# Exploring a nanobody interface with phosphoheptose isomerase

The target is phosphoheptose isomerase: MKYVVDIDGTICFPGEGDAVYTHARPREDRIRRINQLYIEGNEVIYLTSRGMGRYNNDRQKAHDEFYEFTKKQLCEWGCMFDALYLGKPSGDIYIDDKGVSDHEFFN

The starting nanobody, numbered sequentially along its chain, is: EVQLVESGGGLVQAGGSLRLSCAASGFIFSKYFMGWYRQAPGKQRVVVASINLKSEGYYPDSVKGRFTISRDNAKNTVYLQMNSLKPEDTAVYYCAKKSFEGDRAEHHWGQGTQVTVSS

Backbone model:
Amino acid sequence: MKYVVDIDGTICFPGEGDAVYTHARPREDRIRRINQLYIEGNEVIYLTSRGMGRYNNDRQKAHDEFYEFTKKQLCEWGCMFDALYLGKPSGDIYIDDKGVSDHEFFN
Amino acid sequence: EVQLVESGGGLVQAGGSLRLSCAASGFIFSKYFMGWYRQAPGKQRVVVASINLKSEGYYPDSVKGRFTISRDNAKNTVYLQMNSLKPEDTAVYYCAKKSFEGDRAEHHWGQGTQVTVSS
Repeated sequence: MKYVVDIDGTICFPGEGDAVYTHARPREDRIRRINQLYIEGNEVIYLTSRGMGRYNNDRQKAHDEFYEFTKKQLCEWGCMFDALYLGKPSGDIYIDDKGVSDHEFFN
Repeated sequence: EVQLVESGGGLVQAGGSLRLSCAASGFIFSKYFMGWYRQAPGKQRVVVASINLKSEGYYPDSVKGRFTISRDNAKNTVYLQMNSLKPEDTAVYYCAKKSFEGDRAEHHWGQGTQVTVSS
């Protein structure tokens, strides 16, 4: 199965202010559960809106600034994954027929 | 150039143990999570253990409790301790490095080592 997983608020607690990404704290229990999906043969993809609000949904600018930092951070947190994509549009609510809230999935 | 060289395979009776080793070179070993995969004749290559940058091991249910992955970053080596071996564990075992080519991860494989478990 293929899982597309959000980062901020889902597998980490965001930092404050200008340190929203640099001081994010990993949610280790959630990371371990996603890693278990990975090891059971599922494809794990992280998709994030990091930088999209700052750059008014300019996907290339968000990617250029935050991709390498985000990839390094996921690896340092011990995340196991098959792909990382930035460029998720920034929004308040996501409506999707395949969507599951983090609360429903992890509880 | 990435090189992964597996060793430690062989013939063992059911219930026995083997320890596989994978010597790695050509990259900064401590920056990558590593894995062990296996391929039985006529079947797809499947993961049996993975170890992350925090040295935490992950296992599918089929081998959990019997297999242990570990790494020694000073020796650029990853290990697979296989206990309570069963005939269904018979396969070629491959060491793998996962790295990113752009947005997606790709595997680098060793040549493999044969493990044969007799009943």

All structures and binding effects described here are computed, and none has been measured.

## Contacts from CDR2 and CDR3

The binder's Tyr58 lies against the target's Arg32, Asn35, Ile39 and Met80 and hydrogen bonds to Asn35, while its Ala105 pairs backbones with target Asp82. What does Y58S/A105Y do? Predicted affinity decreases sharply, so the starting design remains the incumbent, the best so far and the basis for the next mutant. The model finds no reliable placement for the mutant. Losing one ring may leave a gap and adding another may cause crowding, but the effects cannot be separated.

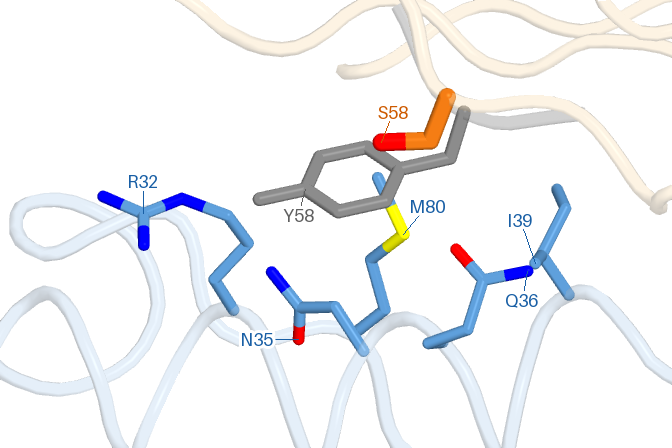
Y58S is shown near target Arg32, Asn35, Ile39 and Met80, with the old side chain gray, the new one orange and the target blue. Only one of the repeated predictions is pictured each time, with dashes for its possible hydrogen bonds; the description keeps to bonds found in a majority of the models.

What about N52H, where the binder's asparagine touches target Gly78 and Met80 and hydrogen bonds to the Gly78 backbone? This change is expected to reduce affinity. Histidine keeps the packing but loses the bond, perhaps because its ring cannot reproduce the amide's geometry. Farther away, binder Asp103 loses its hydrogen bond to target His63.

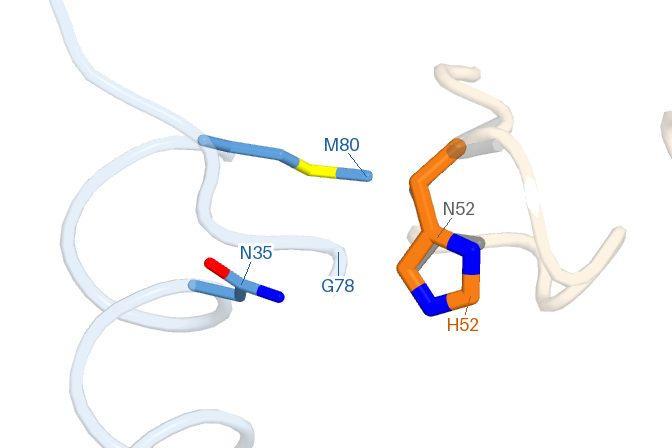
N52H appears beside target Asn35, Gly78 and Met80.

Binder Lys54 forms a salt bridge with target Glu28 and touches Gly78. Binder Asp103 hydrogen bonds to the target's His63, pairs backbones with Leu84 and rests on Tyr85. How does K54Q/D103K fare? It is predicted to diminish binding. Gln54 trades the salt bridge for bonds to the target backbone at Glu76 and Gly78, while Lys103 keeps the backbone pairing and lies along target His63, Tyr67 and Tyr85. The lost charge pair is a plausible cost, though either change could contribute.

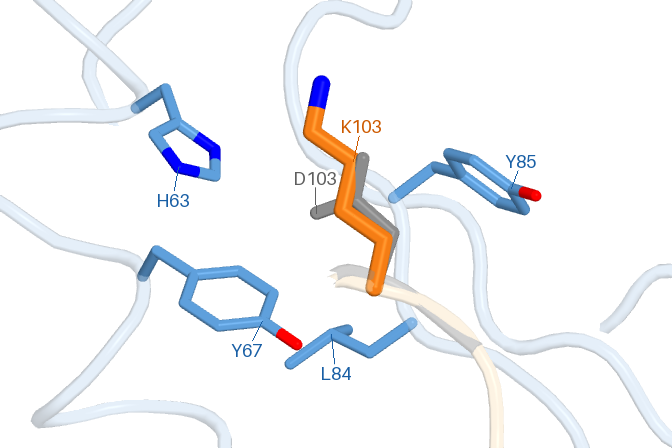
D103K is drawn with target His63, Tyr67, Leu84 and Tyr85.

What happens when Y58R alone replaces the ring lying on target Arg32, Asn35, Ile39 and Met80? Predicted affinity decreases steeply, and no dependable complex emerges. A flexible, positive side chain is probably a poor substitute for a flat ring beside an arginine and two hydrophobic residues.

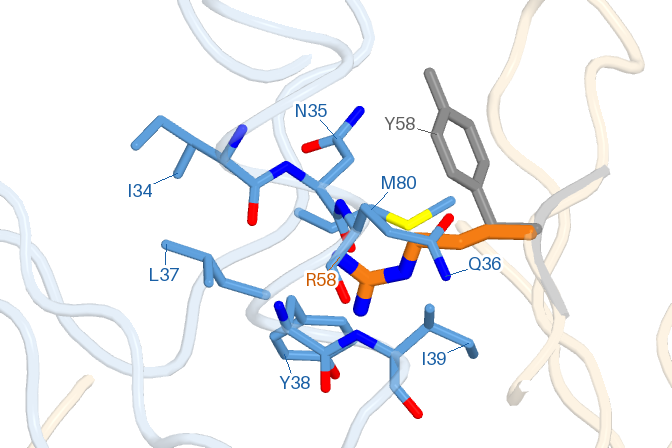
Y58R is overlaid on the incumbent's pose near target Asn35, Ile39 and Met80.

Suppose K54R/D103I alters both the lysine paired with target Glu28 and the aspartate beside target His63, Leu84 and Tyr85. What follows? The pair is expected to reduce affinity greatly. The mutant's position on the target is too uncertain for contacts to tell us which change is responsible.

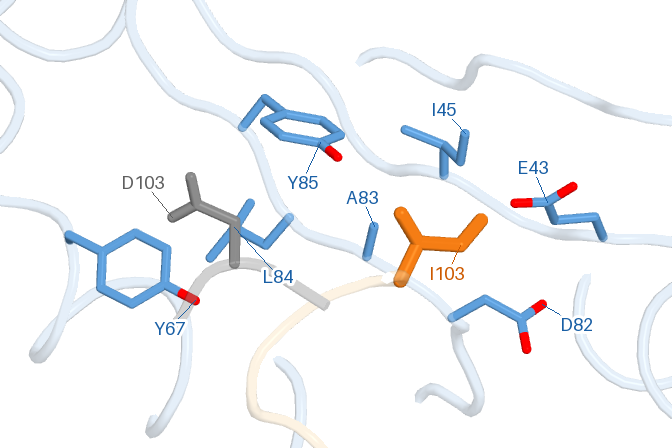
D103I is superimposed on the incumbent's pose beside target Tyr67, Leu84 and Tyr85.

## The charged positions and the aromatic contacts

Binder Lys98 packs against and hydrogen bonds to target Tyr38, and forms a salt bridge with target Asp82. What do you expect from K98V? Predicted affinity increases, and this mutant becomes the incumbent. Valine only grazes target Tyr38, so the contacts do not explain the gain. Possibly the lysine's bonds did not repay the cost of stripping water from its charge.

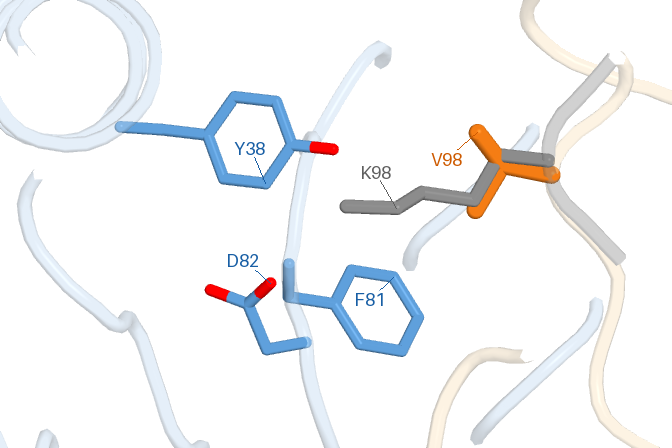
K98V is seen with target Tyr38, Phe81 and Asp82.

How does K54F compare, putting a ring in place of the lysine that meets target Glu28 and Gly78? It is predicted to diminish binding severely, leaving no trustworthy bound arrangement. Phenylalanine cannot pair with glutamate, and its rigid bulk may also fit badly.

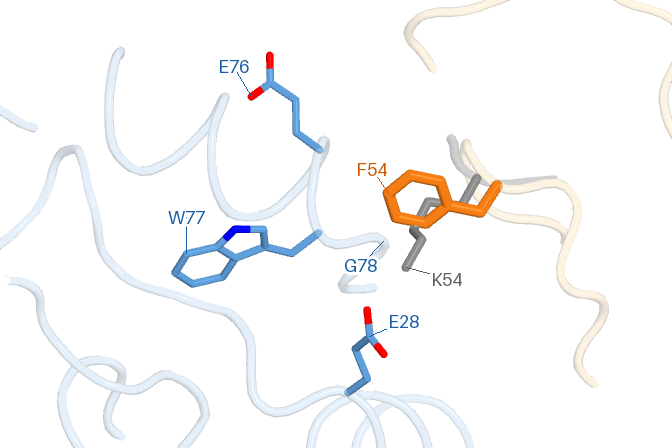
K54F is shown near target Glu28, Glu76, Trp77 and Gly78.

In the incumbent, Asp103 pairs backbones with target Leu84 and leans on Tyr85. Where does D103T take us? It is expected to enhance affinity, and joins K98V in the incumbent. Threonine keeps both contacts and adds packing against target Tyr67. A small, neutral side chain with a methyl group may suit these two aromatic rings better than a carboxylate does.

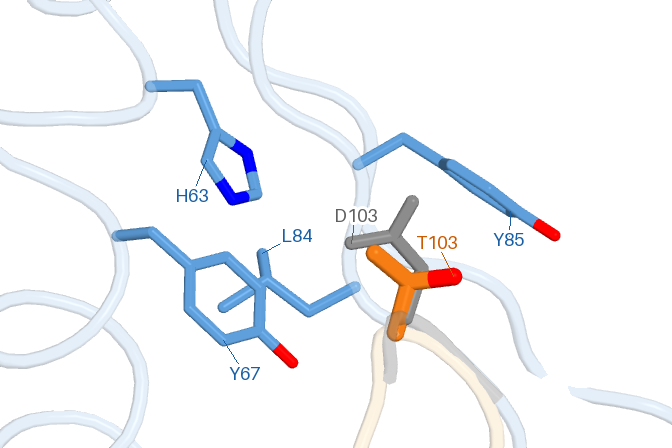
D103T appears among target His63, Tyr67, Leu84 and Tyr85.

Binder Tyr58 covers the target patch around Ile39, while binder Phe100 packs against target Lys71 and Phe81, with a backbone hydrogen bond to Lys71. What comes of Y58K/F100H? There is a large decrease in predicted affinity, and the binder has no well-defined placement. Both changes put more polar groups at packing sites, so either could be the cause.

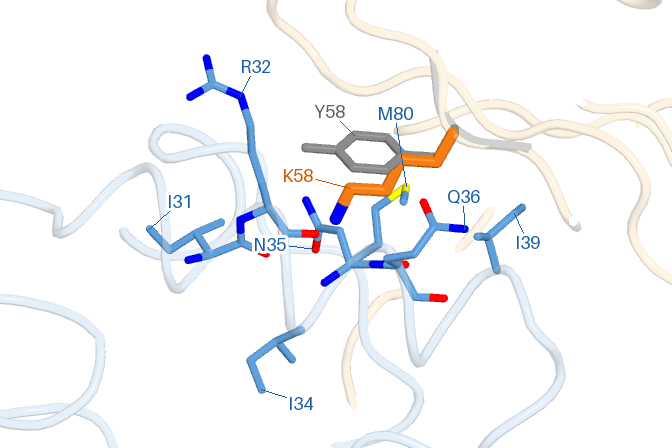
Y58K is laid onto the incumbent's pose near target Arg32, Asn35, Ile39 and Met80.

What does K54R do alone, now that the lysine bridges to target Glu28 and touches Trp77 and Gly78? Predicted affinity is about the same, and the incumbent keeps lysine. Arginine retains the salt bridge and the Trp77 contact, and bonds to the target's Glu76 backbone. Either positive residue seems to serve, which casts suspicion on D103I in K54R/D103I, although the background differed.

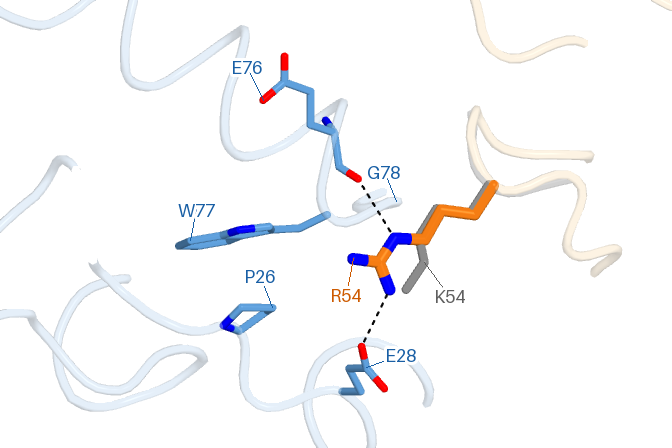
K54R is drawn beside target Glu28, Glu76 and Trp77.

And L53G/K54R, which combines that change beside target Glu28 with removal of the leucine resting on target Cys75? This mutant is expected to reduce affinity. Arg54 makes the same contacts as it does alone, but Gly53 makes no lasting ones. The cost probably comes from lost leucine packing or a floppier loop.

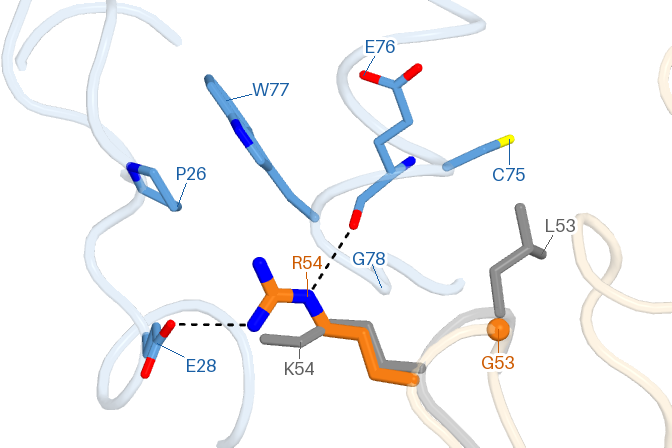
L53G/K54R is shown with target Glu28, Cys75, Glu76 and Trp77.

## Across the three binding loops

Binder Lys31, in CDR1, has no persistent contact with the target. What does reversing its charge with K31D do? Predicted affinity is essentially unchanged, and the change is not kept. Aspartate also stays clear of the target, which likely explains the indifference.

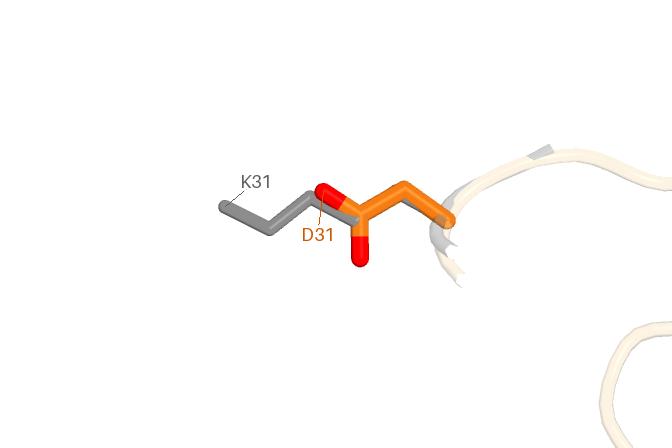
K31D is shown with no target residue close enough to draw.

What if F100G removes the ring that meets target Lys71 and Phe81? It is predicted to diminish binding greatly. Glycine merely brushes target Cys75 and Phe81, and binder Asn52, Lys54 and Gly102 each lose a contact. A new salt bridge from binder Glu101 to target Lys71 does not compensate, suggesting that the ring helps seat the whole interface.

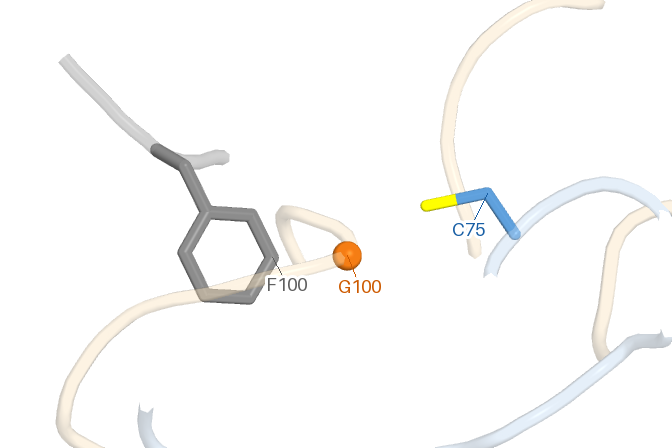
F100G appears near target Cys75, with the old binder laid onto the new pose.

Binder Tyr58 both packs against the target and hydrogen bonds to its Asn35. What is the effect of deleting the hydroxyl with Y58F? Predicted affinity holds roughly steady, and tyrosine stays. Phenylalanine loses the bond but still covers target Arg32, Asn35, Ile39 and Met80, while binder Lys54 now sits near the like charge of target Arg32. The ring appears to matter more than the hydrogen bond.

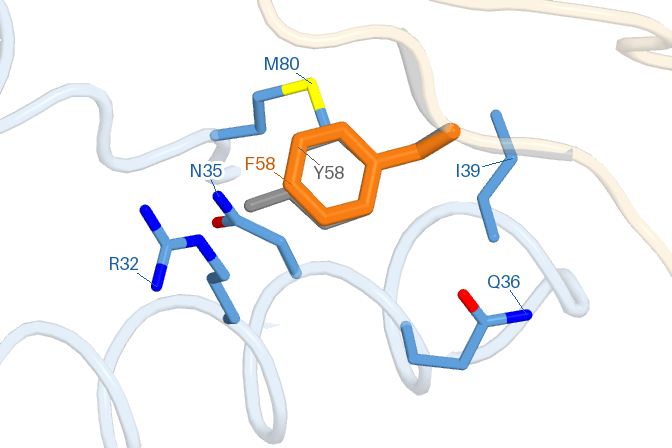
Y58F is seen against target Arg32, Asn35, Ile39 and Met80.

How does a branched hydrocarbon compare with the ring against target Lys71 and Phe81, as in F100I? Predicted affinity decreases. Isoleucine keeps the same partners and the backbone bond, so the contacts offer no explanation. A flat ring may simply fit this surface more closely.

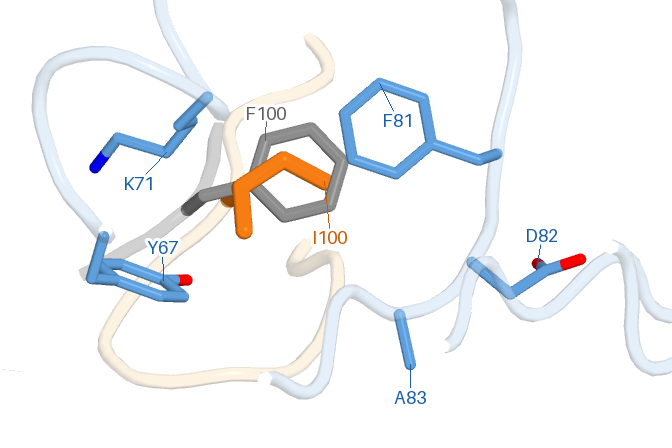
F100I is drawn with target Tyr67, Lys71, Phe81 and Ala83.

What about K54Q by itself, at the lysine that meets target Glu28, Trp77 and Gly78? The change is expected to reduce affinity. Glutamine bonds to the target's Glu76 backbone but gives up the salt bridge and packing. Together with the arginine and phenylalanine mutants, this suggests a preference for positive charge.

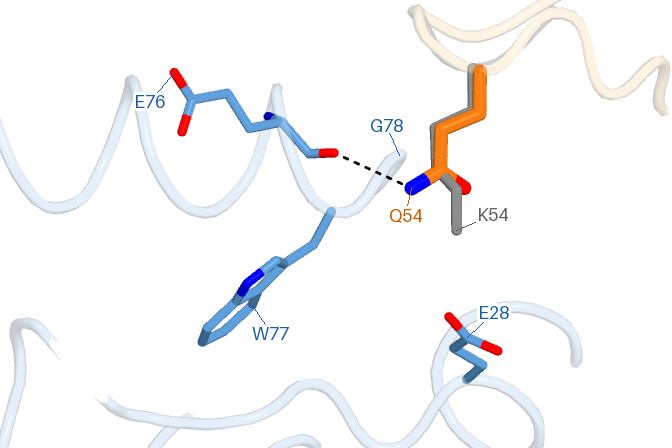
K54Q appears near target Glu28, Glu76, Trp77 and Gly78.

Binder Ala105 sits against target Asp82, their backbones hydrogen bonded. What does A105V bring? Predicted affinity decreases sharply. Valine preserves both interactions, and the only contact lost is between binder Lys54 and target Gly78, which hardly explains so large an effect. Branching close to the backbone may strain a tight fit.

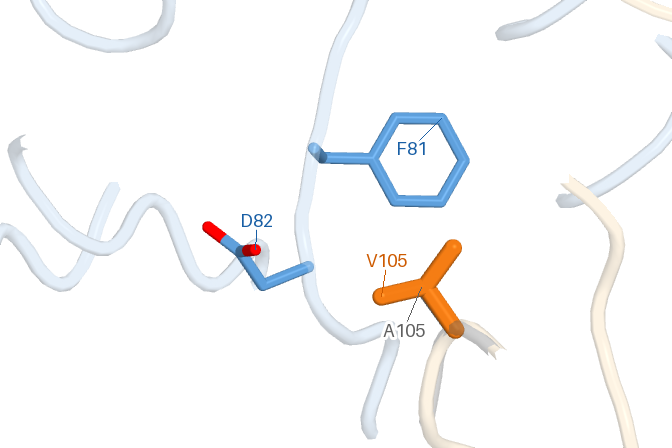
A105V is shown beside target Phe81 and Asp82.

With F100M, a flexible chain replaces the ring on target Lys71 and Phe81. Which way does that go? It is predicted to diminish binding. Methionine reaches both residues and target Ala83 too, but the backbone bond to Lys71 disappears. As with isoleucine, hydrophobicity alone seems unable to replace the ring's shape.

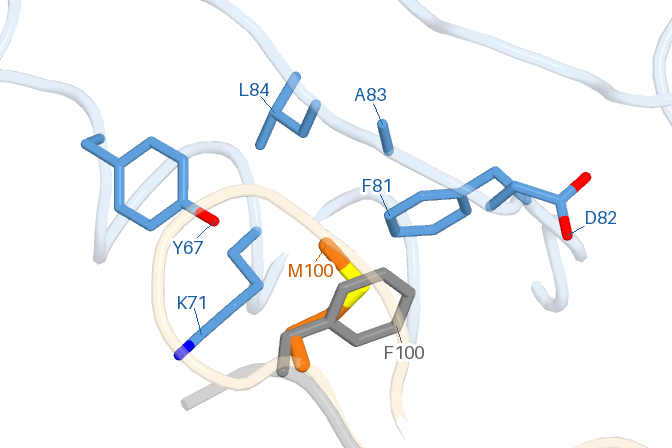
F100M is seen among target Lys71, Phe81 and Ala83.

Binder Phe33 rests against target Tyr38 and Met80, while binder Tyr59 bonds through its backbone to target Gln36. What does F33N/Y59A do? It is predicted to boost binding, and both changes enter the incumbent. Asn33 only skims target Cys79 and Met80, and Ala59 keeps the backbone bond. Less bulk may let the surfaces settle together, but these contacts do not explain the gain, and neither change can be credited alone.

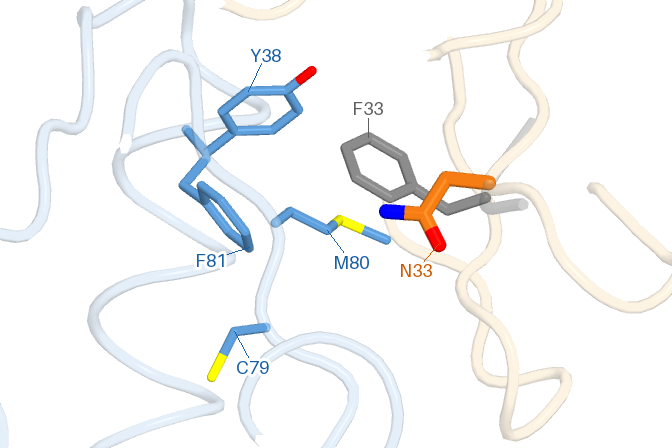
F33N is drawn with target Tyr38, Cys79, Met80 and Phe81.

## The whole interface

The best design carries F33N/Y59A/K98V/D103T, and its predicted affinity is far above that of the start: EVQLVESGGGLVQAGGSLRLSCAASGFIFSKYNMGWYRQAPGKQRVVVASINLKSEGYAPDSVKGRFTISRDNAKNTVYLQMNSLKPEDTAVYYCAKVSFEGTRAEHHWGQGTQVTVSS

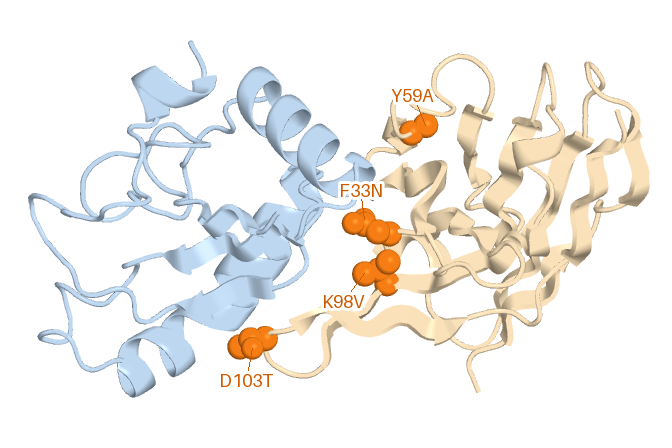
The final complex shows the target in pale blue and the binder in pale orange, with changed side chains as orange spheres.

So what does this target want from a binder? The predictions favor two aromatic anchors: tyrosine or phenylalanine at binder position 58, against target Arg32, Asn35, Ile39 and Met80, and phenylalanine at 100, against target Lys71 and Phe81. In CDR2 they also favor Asn52 for the target's Gly78 backbone, Leu53 for its Cys75, and lysine or arginine at 54 for its Glu28. Where CDR3 pairs with the target backbone at Leu84 and Asp82, they prefer threonine at 103 and a small alanine at 105.

The changes to avoid, by these predictions, are removing either anchor ring, giving up the positive charge at 54 and enlarging 105. Yet not every contact needs preserving: binder Val98, and Asn33 together with Ala59, are favored even though they touch the target less than the residues they replace.